Fitting a nanobody to a phage head-tail connector protein

Our starting design is a nanobody of 120 residues that sits with all three of its binding loops, the CDRs, against a phage gp6-like head-tail connector protein.

The target sequence: MITLTDIKQHLRLDLNPDSETDPELQRMLDAAMDHVSQYLNRPVPWTDESSSEDVFPASVQAAVLLIVGDLYENREGATNGSVITANPTVERLLHMYRVGLGV

The starting nanobody: QVQLQESGGGLVQAGGSLRLSCAASGSIFRLMKFGWYRQAPGKQRELLASIKASGKTKYADSVKDRFTISRDNAKNTVYLQINSLKPEDTAVYYCNSKYSYLSDPDNDYWGQGTQVTVSS

Folding the sequences together gives this model.
């Protein structure tokens, strides 16, 4: 699981609640999760069918934080293309968990 | 900001049915998990049913044969079908949601509640 504290630590920000910054960080996290979920072609976290446990691997969480970091550093403008394919480290952290790919 | 709006409550005779709806906005619905709760006068709020982003459901033993939770990601709506209603089911019914990936205490969103009253 991820907390806003984890994001603030990753970004080296003040850990206290901030009514202006916290909603912005939440939107960045949501965007990162949306991208990761689409790249993996599955909900994130997902449910392991055999154990019925939720799975949110540390490598996937690390990739989410890297994407949030990129969004934060570029918060005034959008980049073209996918953050995942433009960052080989993010792609490598996610690739093994992809599902449902026909190609 | 996540906002939840319940509907579908009302007065119904024992043995009847209602379908409660919870419309969600301001979020990535497909990545959220949802629960239905109820609170009768003088009692603690109790969890009735939950549904994960994966679609996996769980039910309280007291209702598992009569209540069905479902979600429609295209309509950003969660449903609770409540059948074979008894006077003991009289309560305010609440929709709850959380982002599946966030563990912060603030990750806990509630609707206003909808009253269900079952007459004998």
């Amino acid at each position: 699981m991820i907390t806003l504290t984890d994001i603030k630590q990753h970004l080296r920000l003040d850990l206290n609640p901030d009514s202006e910054t916290d909603p912005e960080l939440q939107r960045m996290l949501d965007a990162a999760m949306d991208h990761v979920s689409q790249y993996l072609n599955r909900p994130v976290p997902w449910t392991d069918e055999s154990s019925s446990e939720d799975v949110f691997p540390a490598s996937v969480q690390a990739a989410v934080l890297l994407i949030v970091g990129d969004l934060y550093e570029n918060r005034e403008g959008a980049t073209n293309g996918s953050v995942i394919t433009a960052n080989p480290t993010v792609e490598r952290l996610l690739h093994m968990y992809r599902v449902g790919l026909g190609v | 900001q996540v906002q939840l709006q319940e509907s579908g409550g009302g007065l119904v005779q024992a043995g009847g049915s209602l379908r409660l709806s919870c419309a969600a906005s301001g979020s990535i619905f497909r990545l959220m998990k949802f629960g239905w709760y109820r609170q009768a006068p003088g009692k603690q709020r109790e969890l009735l049913a939950s549904i994960k982003a994966s679609g996996k459901t769980k039910y309280a033993d007291s209702v598992k044969d009569r209540f069905t939770i479902s979600r429609d990601n295209a309509k950003n709506t969660v449903y609770l079908q409540i059948n074979s209603l008894k006077p003991e089911d009289t309560a305010v019914y609440y929709c709850n949601s959380k982002y599946s990936y966030l563990s912060d205490p603030d990750n806990d969103y509630w609707g206003q509640g909808t009253q269900v009253t079952v007459s004998s």

Numbering runs sequentially along each chain, with no antibody scheme. CDR1 lies along the target helix bearing Asp30, Met33, Asp34 and Ser37, while CDR2 meets the target's strand residues Thr47, Ser52 and Asp54. CDR3 pairs backbone to backbone with target Ile2 and reaches across to the helix. Every structure here is computed, and every gain, loss or tie is a prediction rather than a measurement.

1. The binder's Tyr99, in CDR3, only grazes target Asp30. Is binding tighter or looser after Y99R? Far tighter, by prediction. The arginine lies against target Gln26 and Asp30 and forms a salt bridge with the latter. A long, positive side chain probably suits this acidic stretch of helix much better than a neutral ring. This mutant becomes the best design so far.

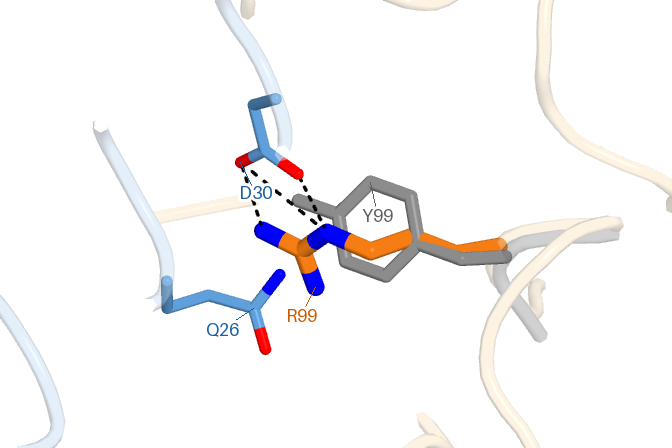
Y99R beside target Gln26 and Asp30, with the old side chain gray, the new one orange and target residues blue. Throughout, dashed lines are the polar contacts of just the one model drawn; the discussion ignores those that don't recur across predictions.

2. Next door, the binder's Ser100 brushes target Met1 and Pro45. If the S100A mutant were built, would it beat the best design so far? Probably not; they are predicted to be even. Alanine makes the same faint contacts, suggesting that the serine hydroxyl contributes little. Serine stays.

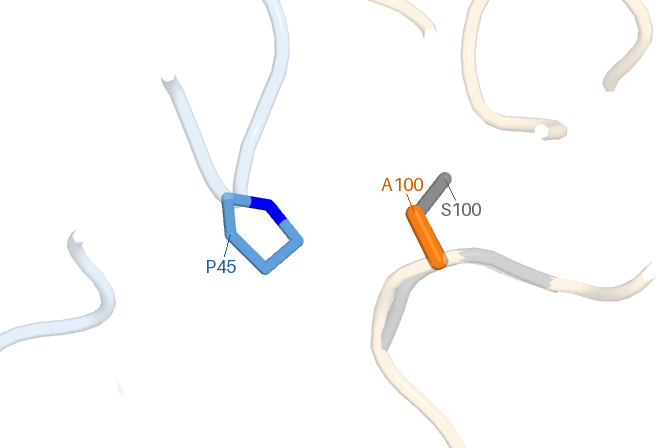
S100A shown with target Pro45.

3. The binder's Tyr101 rests against target Leu29, Met33 and Phe56, hydrogen-bonds to Asp30 and pairs its backbone with Ile2. How does Y101R affect recognition of the target? Predicted recognition suffers greatly, and tyrosine stays. The mutant cannot be placed reliably, so its contacts are unknown. Presumably a flexible, charged side chain is a poor substitute for an aromatic ring on this hydrophobic patch.

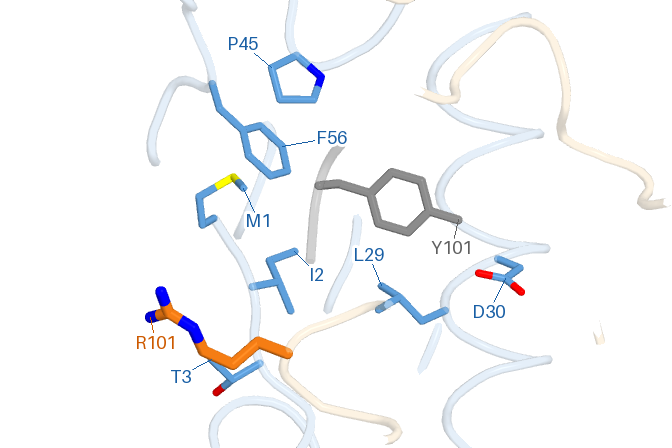
Y101R laid onto the earlier design's pose, among target residues including Ile2, Leu29, Asp30 and Phe56.

4. The binder's Ser103 touches target Met1 and pairs backbones with Ile2, while its Asp104 meets target Thr3 and Leu4 and hydrogen-bonds to the Leu4 backbone. Are S103R and D104T together bad news for binding? Yes, the prediction is worse, and neither is kept. Arg103 preserves the serine's contacts, but Thr104 has no lasting hold on the target. Losing the aspartate is the likelier cause, though the swaps are not tested separately.

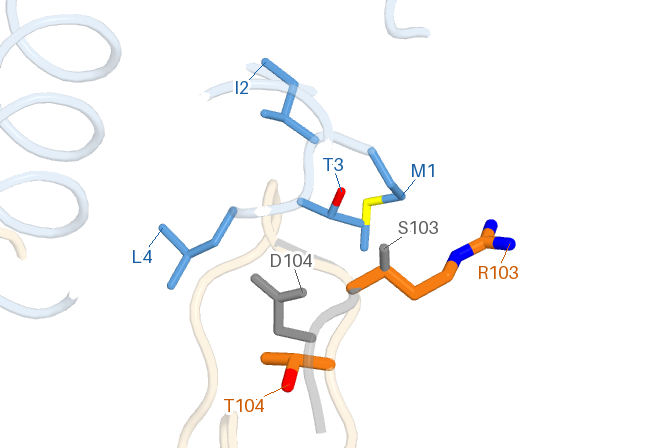
S103R and D104T beside target Met1, Ile2, Thr3 and Leu4.

5. In CDR2, the binder's Lys56 hydrogen-bonds to target Ser52. Does K56I raise binding? It doesn't; computed binding is flat. Isoleucine gives up that bond and leans on target Thr47 instead, perhaps trading one modest contact for another. Lysine remains.

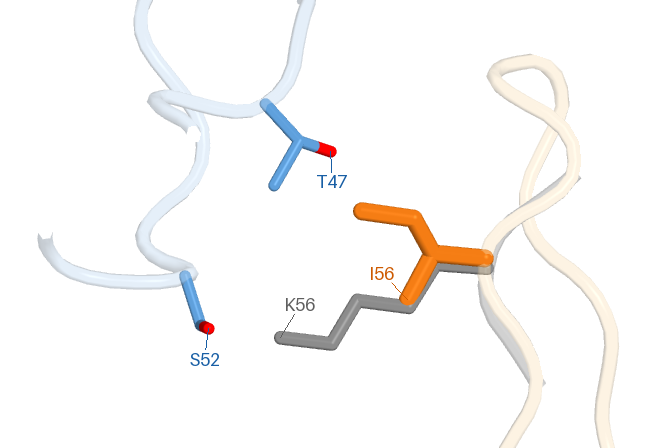
K56I shown with target Thr47 and Ser52.

6. The binder's Lys52 lies against target Asp54 and forms a salt bridge with it. Tighter or looser after K52R? Neither, really, in the prediction. Arginine keeps the bridge and adds hydrogen bonds to target Thr47 and the Ser52 backbone. Those bonds may do little more than replace bonds to water, and the swap is not carried forward.

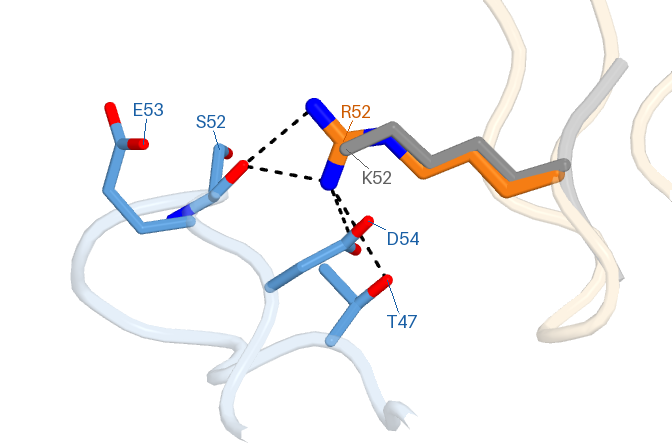
K52R among target Thr47, Ser52, Glu53 and Asp54.

7. In CDR1, the binder's Arg30 forms a salt bridge with target Asp34 and hydrogen-bonds to that residue's backbone and to Ser37. Would an R30L mutant outdo the best design so far? Probably not; it is predicted to fall short. Leucine finds no stable contact. The lost polar bonds could be responsible, or a greasy side chain may be unwelcome in these polar surroundings. Arginine stays.

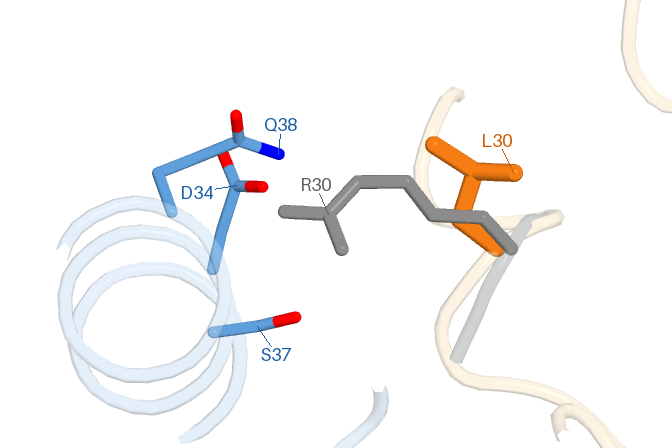
R30L beside target Asp34, Ser37 and Gln38.

8. The binder's Ile28 touches target Asp30, and its Ser54 hydrogen-bonds to target Thr47. What do I28P and S54D together do for recognition? Modelled recognition improves, and both swaps are carried forward. Proline keeps the Asp30 contact, while the new aspartate bonds to Thr47 and now its backbone too. Elsewhere, binder Lys52 gains a bond to Thr47, binder Lys56 loses its bond to Ser52, and binder Leu31 shifts from target Asp34 to Ser37. A stiffer CDR1 or better bonding around Thr47 could explain the gain, but this mutant cannot tell us which.

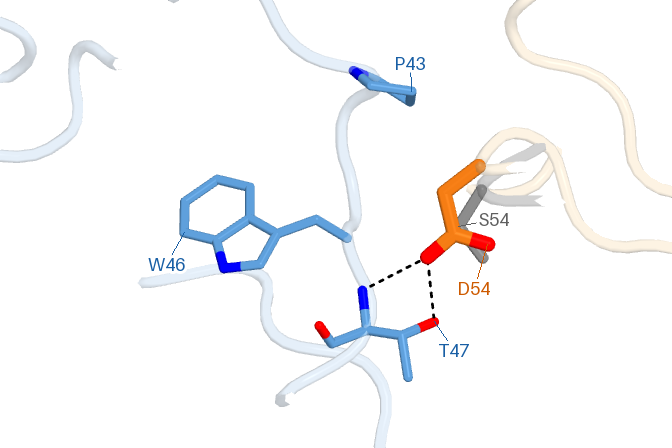
S54D, one swap of the pair, with target Pro43, Trp46 and Thr47.

9. Return to the binder's Ser100, still in slight contact with target Met1 and Pro45. Is S100N bad news for binding? Yes, predicted binding weakens, so serine stays. Asparagine adds a hydrogen bond to target Asp54, other binder residues pick up target Pro43 and Pro45, and binder Leu31 slips from Ser37 back to Asp34. These contacts do not explain the loss, though the site may simply prefer something as small as serine or alanine.

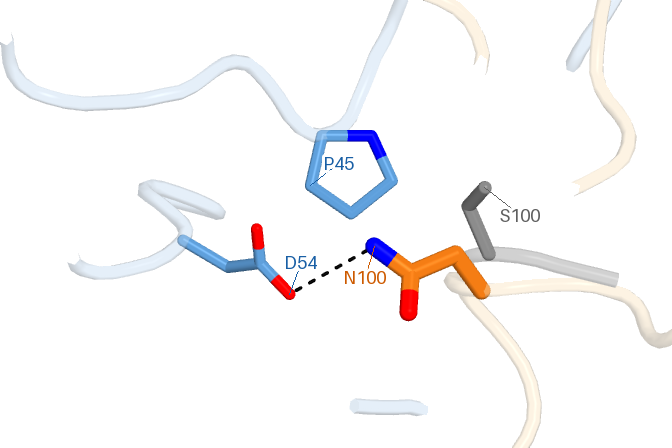
S100N shown with target Pro45 and Asp54.

10. In the best design so far, the binder's Leu102 rests on target Thr3. Does L102M raise binding? It does, by computation, and the swap is kept. Methionine settles against target Leu4, Gln26 and Leu29. Its longer, unbranched side chain probably reaches into this largely hydrophobic spot more easily than leucine can.

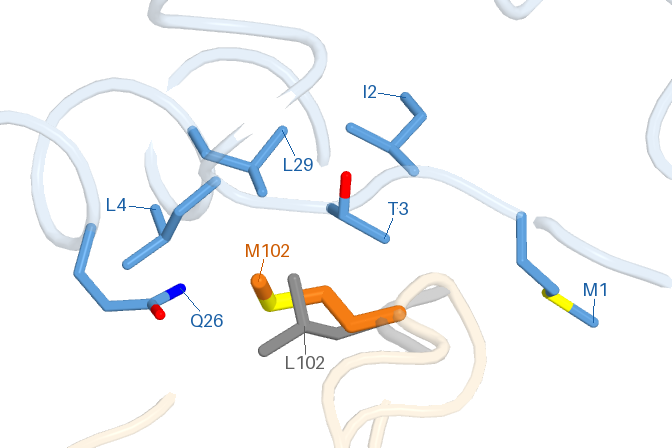
L102M among target residues including Thr3, Leu4, Gln26 and Leu29.

11. The binder's Lys56 now leans on target Thr47, and its Asp104 touches target Thr3 and hydrogen-bonds to the Leu4 backbone. Tighter or looser after K56H with D104Y? Looser, by prediction, and both are dropped. Histidine keeps the Thr47 contact, but tyrosine loses the backbone bond and only skims Thr3, while binder Met102 loses touch with Leu4. Suspicion again falls on removing the aspartate, whose carboxylate suits an exposed backbone amide, although a second swap again clouds the comparison.

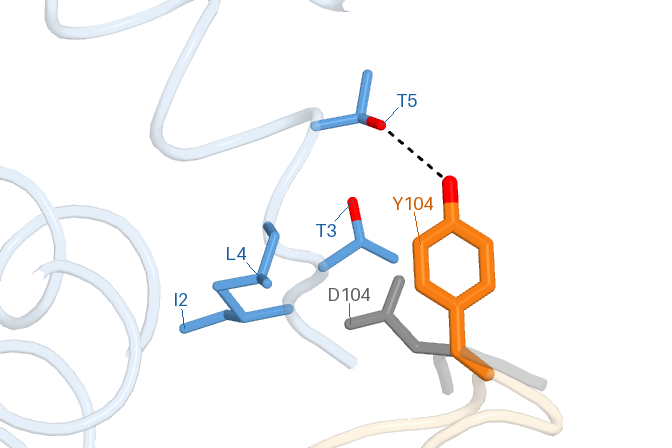
D104Y, one swap of the pair, with target Ile2, Thr3, Leu4 and Thr5.

12. The binder's Arg30 still has its salt bridge to target Asp34 and its hydrogen bond to Ser37. If built, would R30H beat the best design so far? Probably not; the computed result is a tie, and arginine stays. Histidine lies against Asp34 and hydrogen-bonds to it. The salt bridge appears dispensable, at least when the replacement is polar.

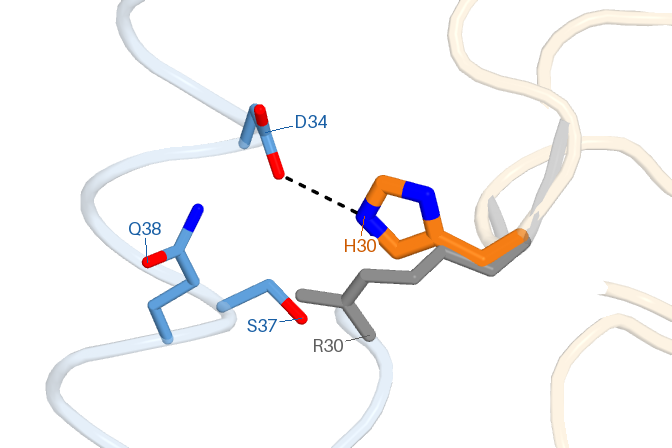
R30H beside target Asp34, Ser37 and Gln38.

13. The binder's Ala53, in CDR2, sits just within reach of target Pro43. What happens to recognition with A53K? It is predicted to suffer badly, so alanine remains. Lysine presses against target Pro43 and Val44 and bonds to the Val44 backbone, and binder Tyr101 picks up Pro45. In CDR1, however, Arg30 loses its bond to target Ser37, and Leu31 leaves target Met33 and Ser37. The long side chain may be prying that loop off the helix.

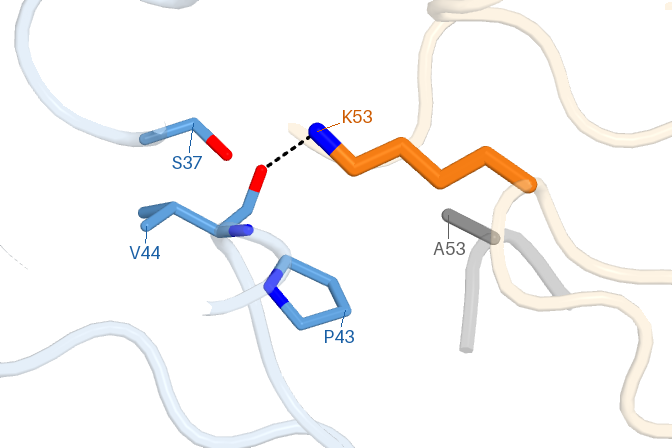
A53K shown with target Ser37, Pro43 and Val44.

14. The binder's Lys52 now hydrogen-bonds to target Thr47 and the Ser52 backbone, besides its salt bridge to target Asp54. Is K52R bad news in this setting? No, the prediction is neither good nor bad, and lysine stays. Arginine holds on to Thr47 and the bridge but not Ser52. Binder Asp54 loses its bond to the Thr47 backbone, and binder Met102 gains target Thr3. Either positive side chain seems to serve.

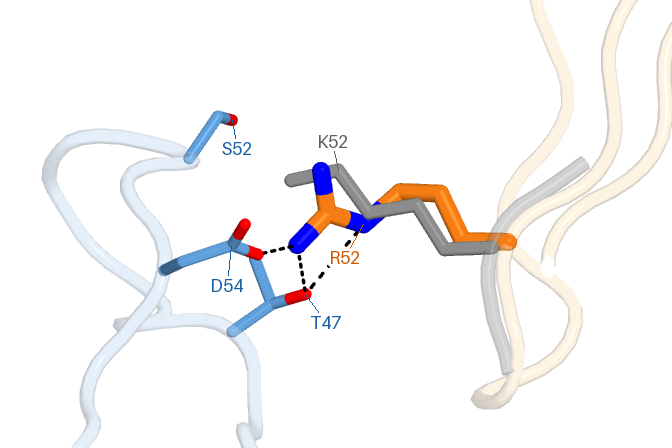
K52R beside target Thr47, Ser52 and Asp54.

15. The binder's own Asp54 touches target Pro43 and hydrogen-bonds to both the side chain and backbone of Thr47. Does reverting it, D54S, raise binding? It doesn't; predicted binding is level, and aspartate is retained. Serine keeps only the side-chain bond, binder Lys52 lets go of Thr47, and binder Pro28 gains target Asp34. The aspartate thus seems to add little, which hints that proline drove their joint gain, though I28P is never tried alone.

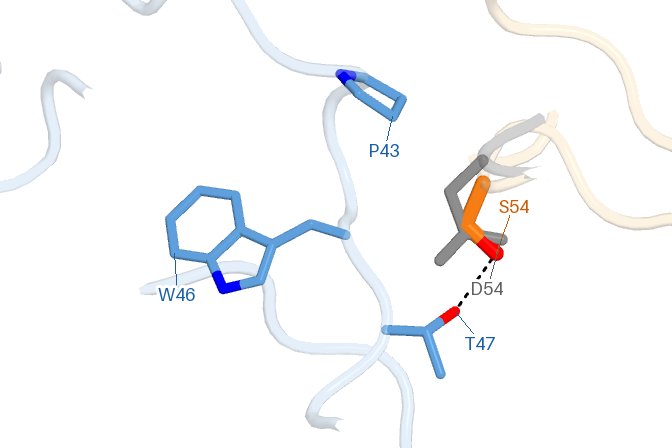
The binder's D54S swap with target Pro43, Trp46 and Thr47.

16. The binder's Lys52 engages target Thr47, Ser52 and Asp54, while its Ser100 grazes target Met1 and Pro45. Tighter or looser with K52R and S100A combined? Neither, as modelled, and the pair is not kept. Arginine again holds target Thr47 and Asp54, with the same shifts elsewhere, and alanine's contacts stay faint. These individually neutral swaps show no sign of helping each other.

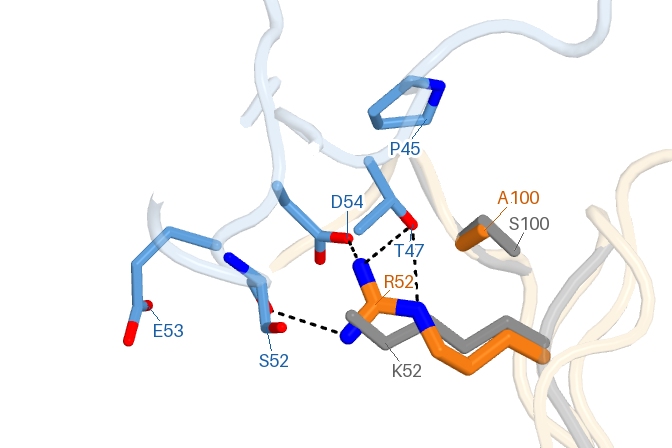
K52R and S100A among target Pro45, Thr47, Ser52, Glu53 and Asp54.

17. The binder's Arg99 lies against target Gln26 and forms its salt bridge with Asp30. Would an R99D mutant beat the best design so far? Probably not; it is predicted to fall far short, and arginine stays. The swap puts a negative charge close to target Asp30, and CDR2 also loses hydrogen bonds to Thr47. Repulsion in place of attraction is the likely cause, consistent with arginine's advantage over neutral tyrosine.

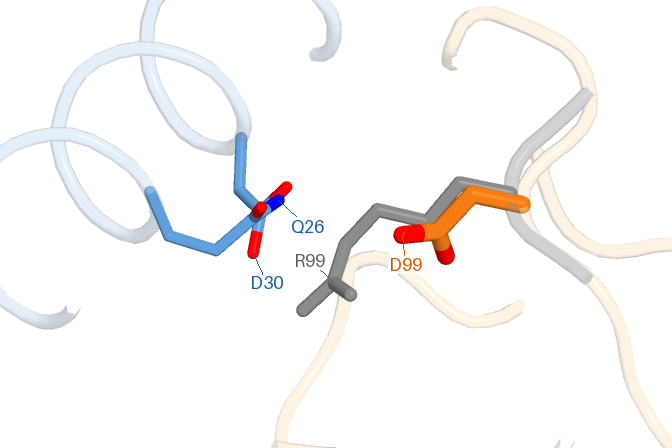
R99D beside target Gln26 and Asp30.

18. Consider again the binder's Arg30, bonded to target Asp34 and Ser37. How does R30S affect recognition? Predicted recognition looks essentially the same, and arginine is retained. Serine, like leucine earlier, makes no persistent contact, so lost bonds alone are a poor explanation for leucine's setback. The position may just prefer a polar residue, though leucine was tried in an earlier design.

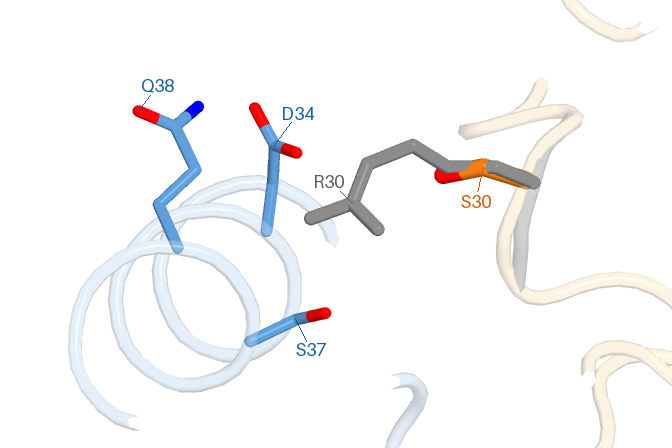
R30S beside target Asp34, Ser37 and Gln38.

The best design overall is mutant 10, carrying I28P, S54D, Y99R and L102M. It is predicted to bind far better than the start, and its interface is modelled with confidence.

Its sequence: QVQLQESGGGLVQAGGSLRLSCAASGSPFRLMKFGWYRQAPGKQRELLASIKADGKTKYADSVKDRFTISRDNAKNTVYLQINSLKPEDTAVYYCNSKRSYMSDPDNDYWGQGTQVTVSS

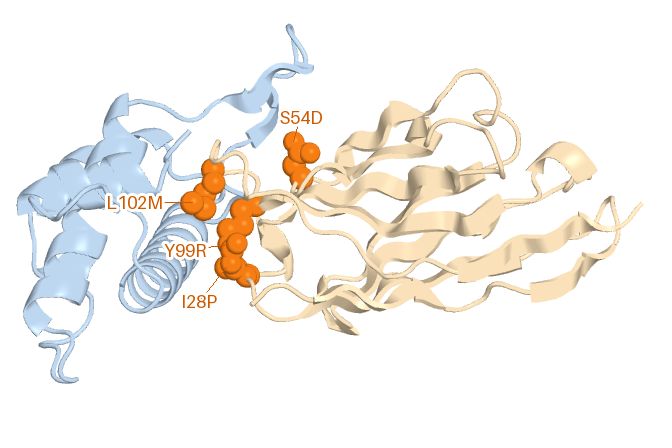
The whole final complex, with the target pale blue, the binder pale orange and the side chains that differ from the start as orange spheres.

So what does this target want from a binder? The predictions put most weight on CDR3. They favor a positive arginine at 99 facing target Asp30, an aromatic tyrosine at 101 on target Leu29, Met33 and Phe56, and a flexible, hydrophobic methionine at 102 reaching target Leu4 and Leu29. Binder positions 101 and 103 pair their backbones with target Ile2, and aspartate at 104 seems worth keeping for its bond to the Leu4 backbone, though that evidence comes from paired swaps.

In the other loops, the predictions tentatively favor proline at 28. They accept arginine, histidine or serine at 30, lysine or arginine at 52, serine or aspartate at 54, and lysine or isoleucine at 56. They argue against a negative charge at 99, arginine at 101, leucine at 30, and enlarging the small residues at 53 and 100, where lysine and asparagine respectively make new contacts yet lower predicted binding.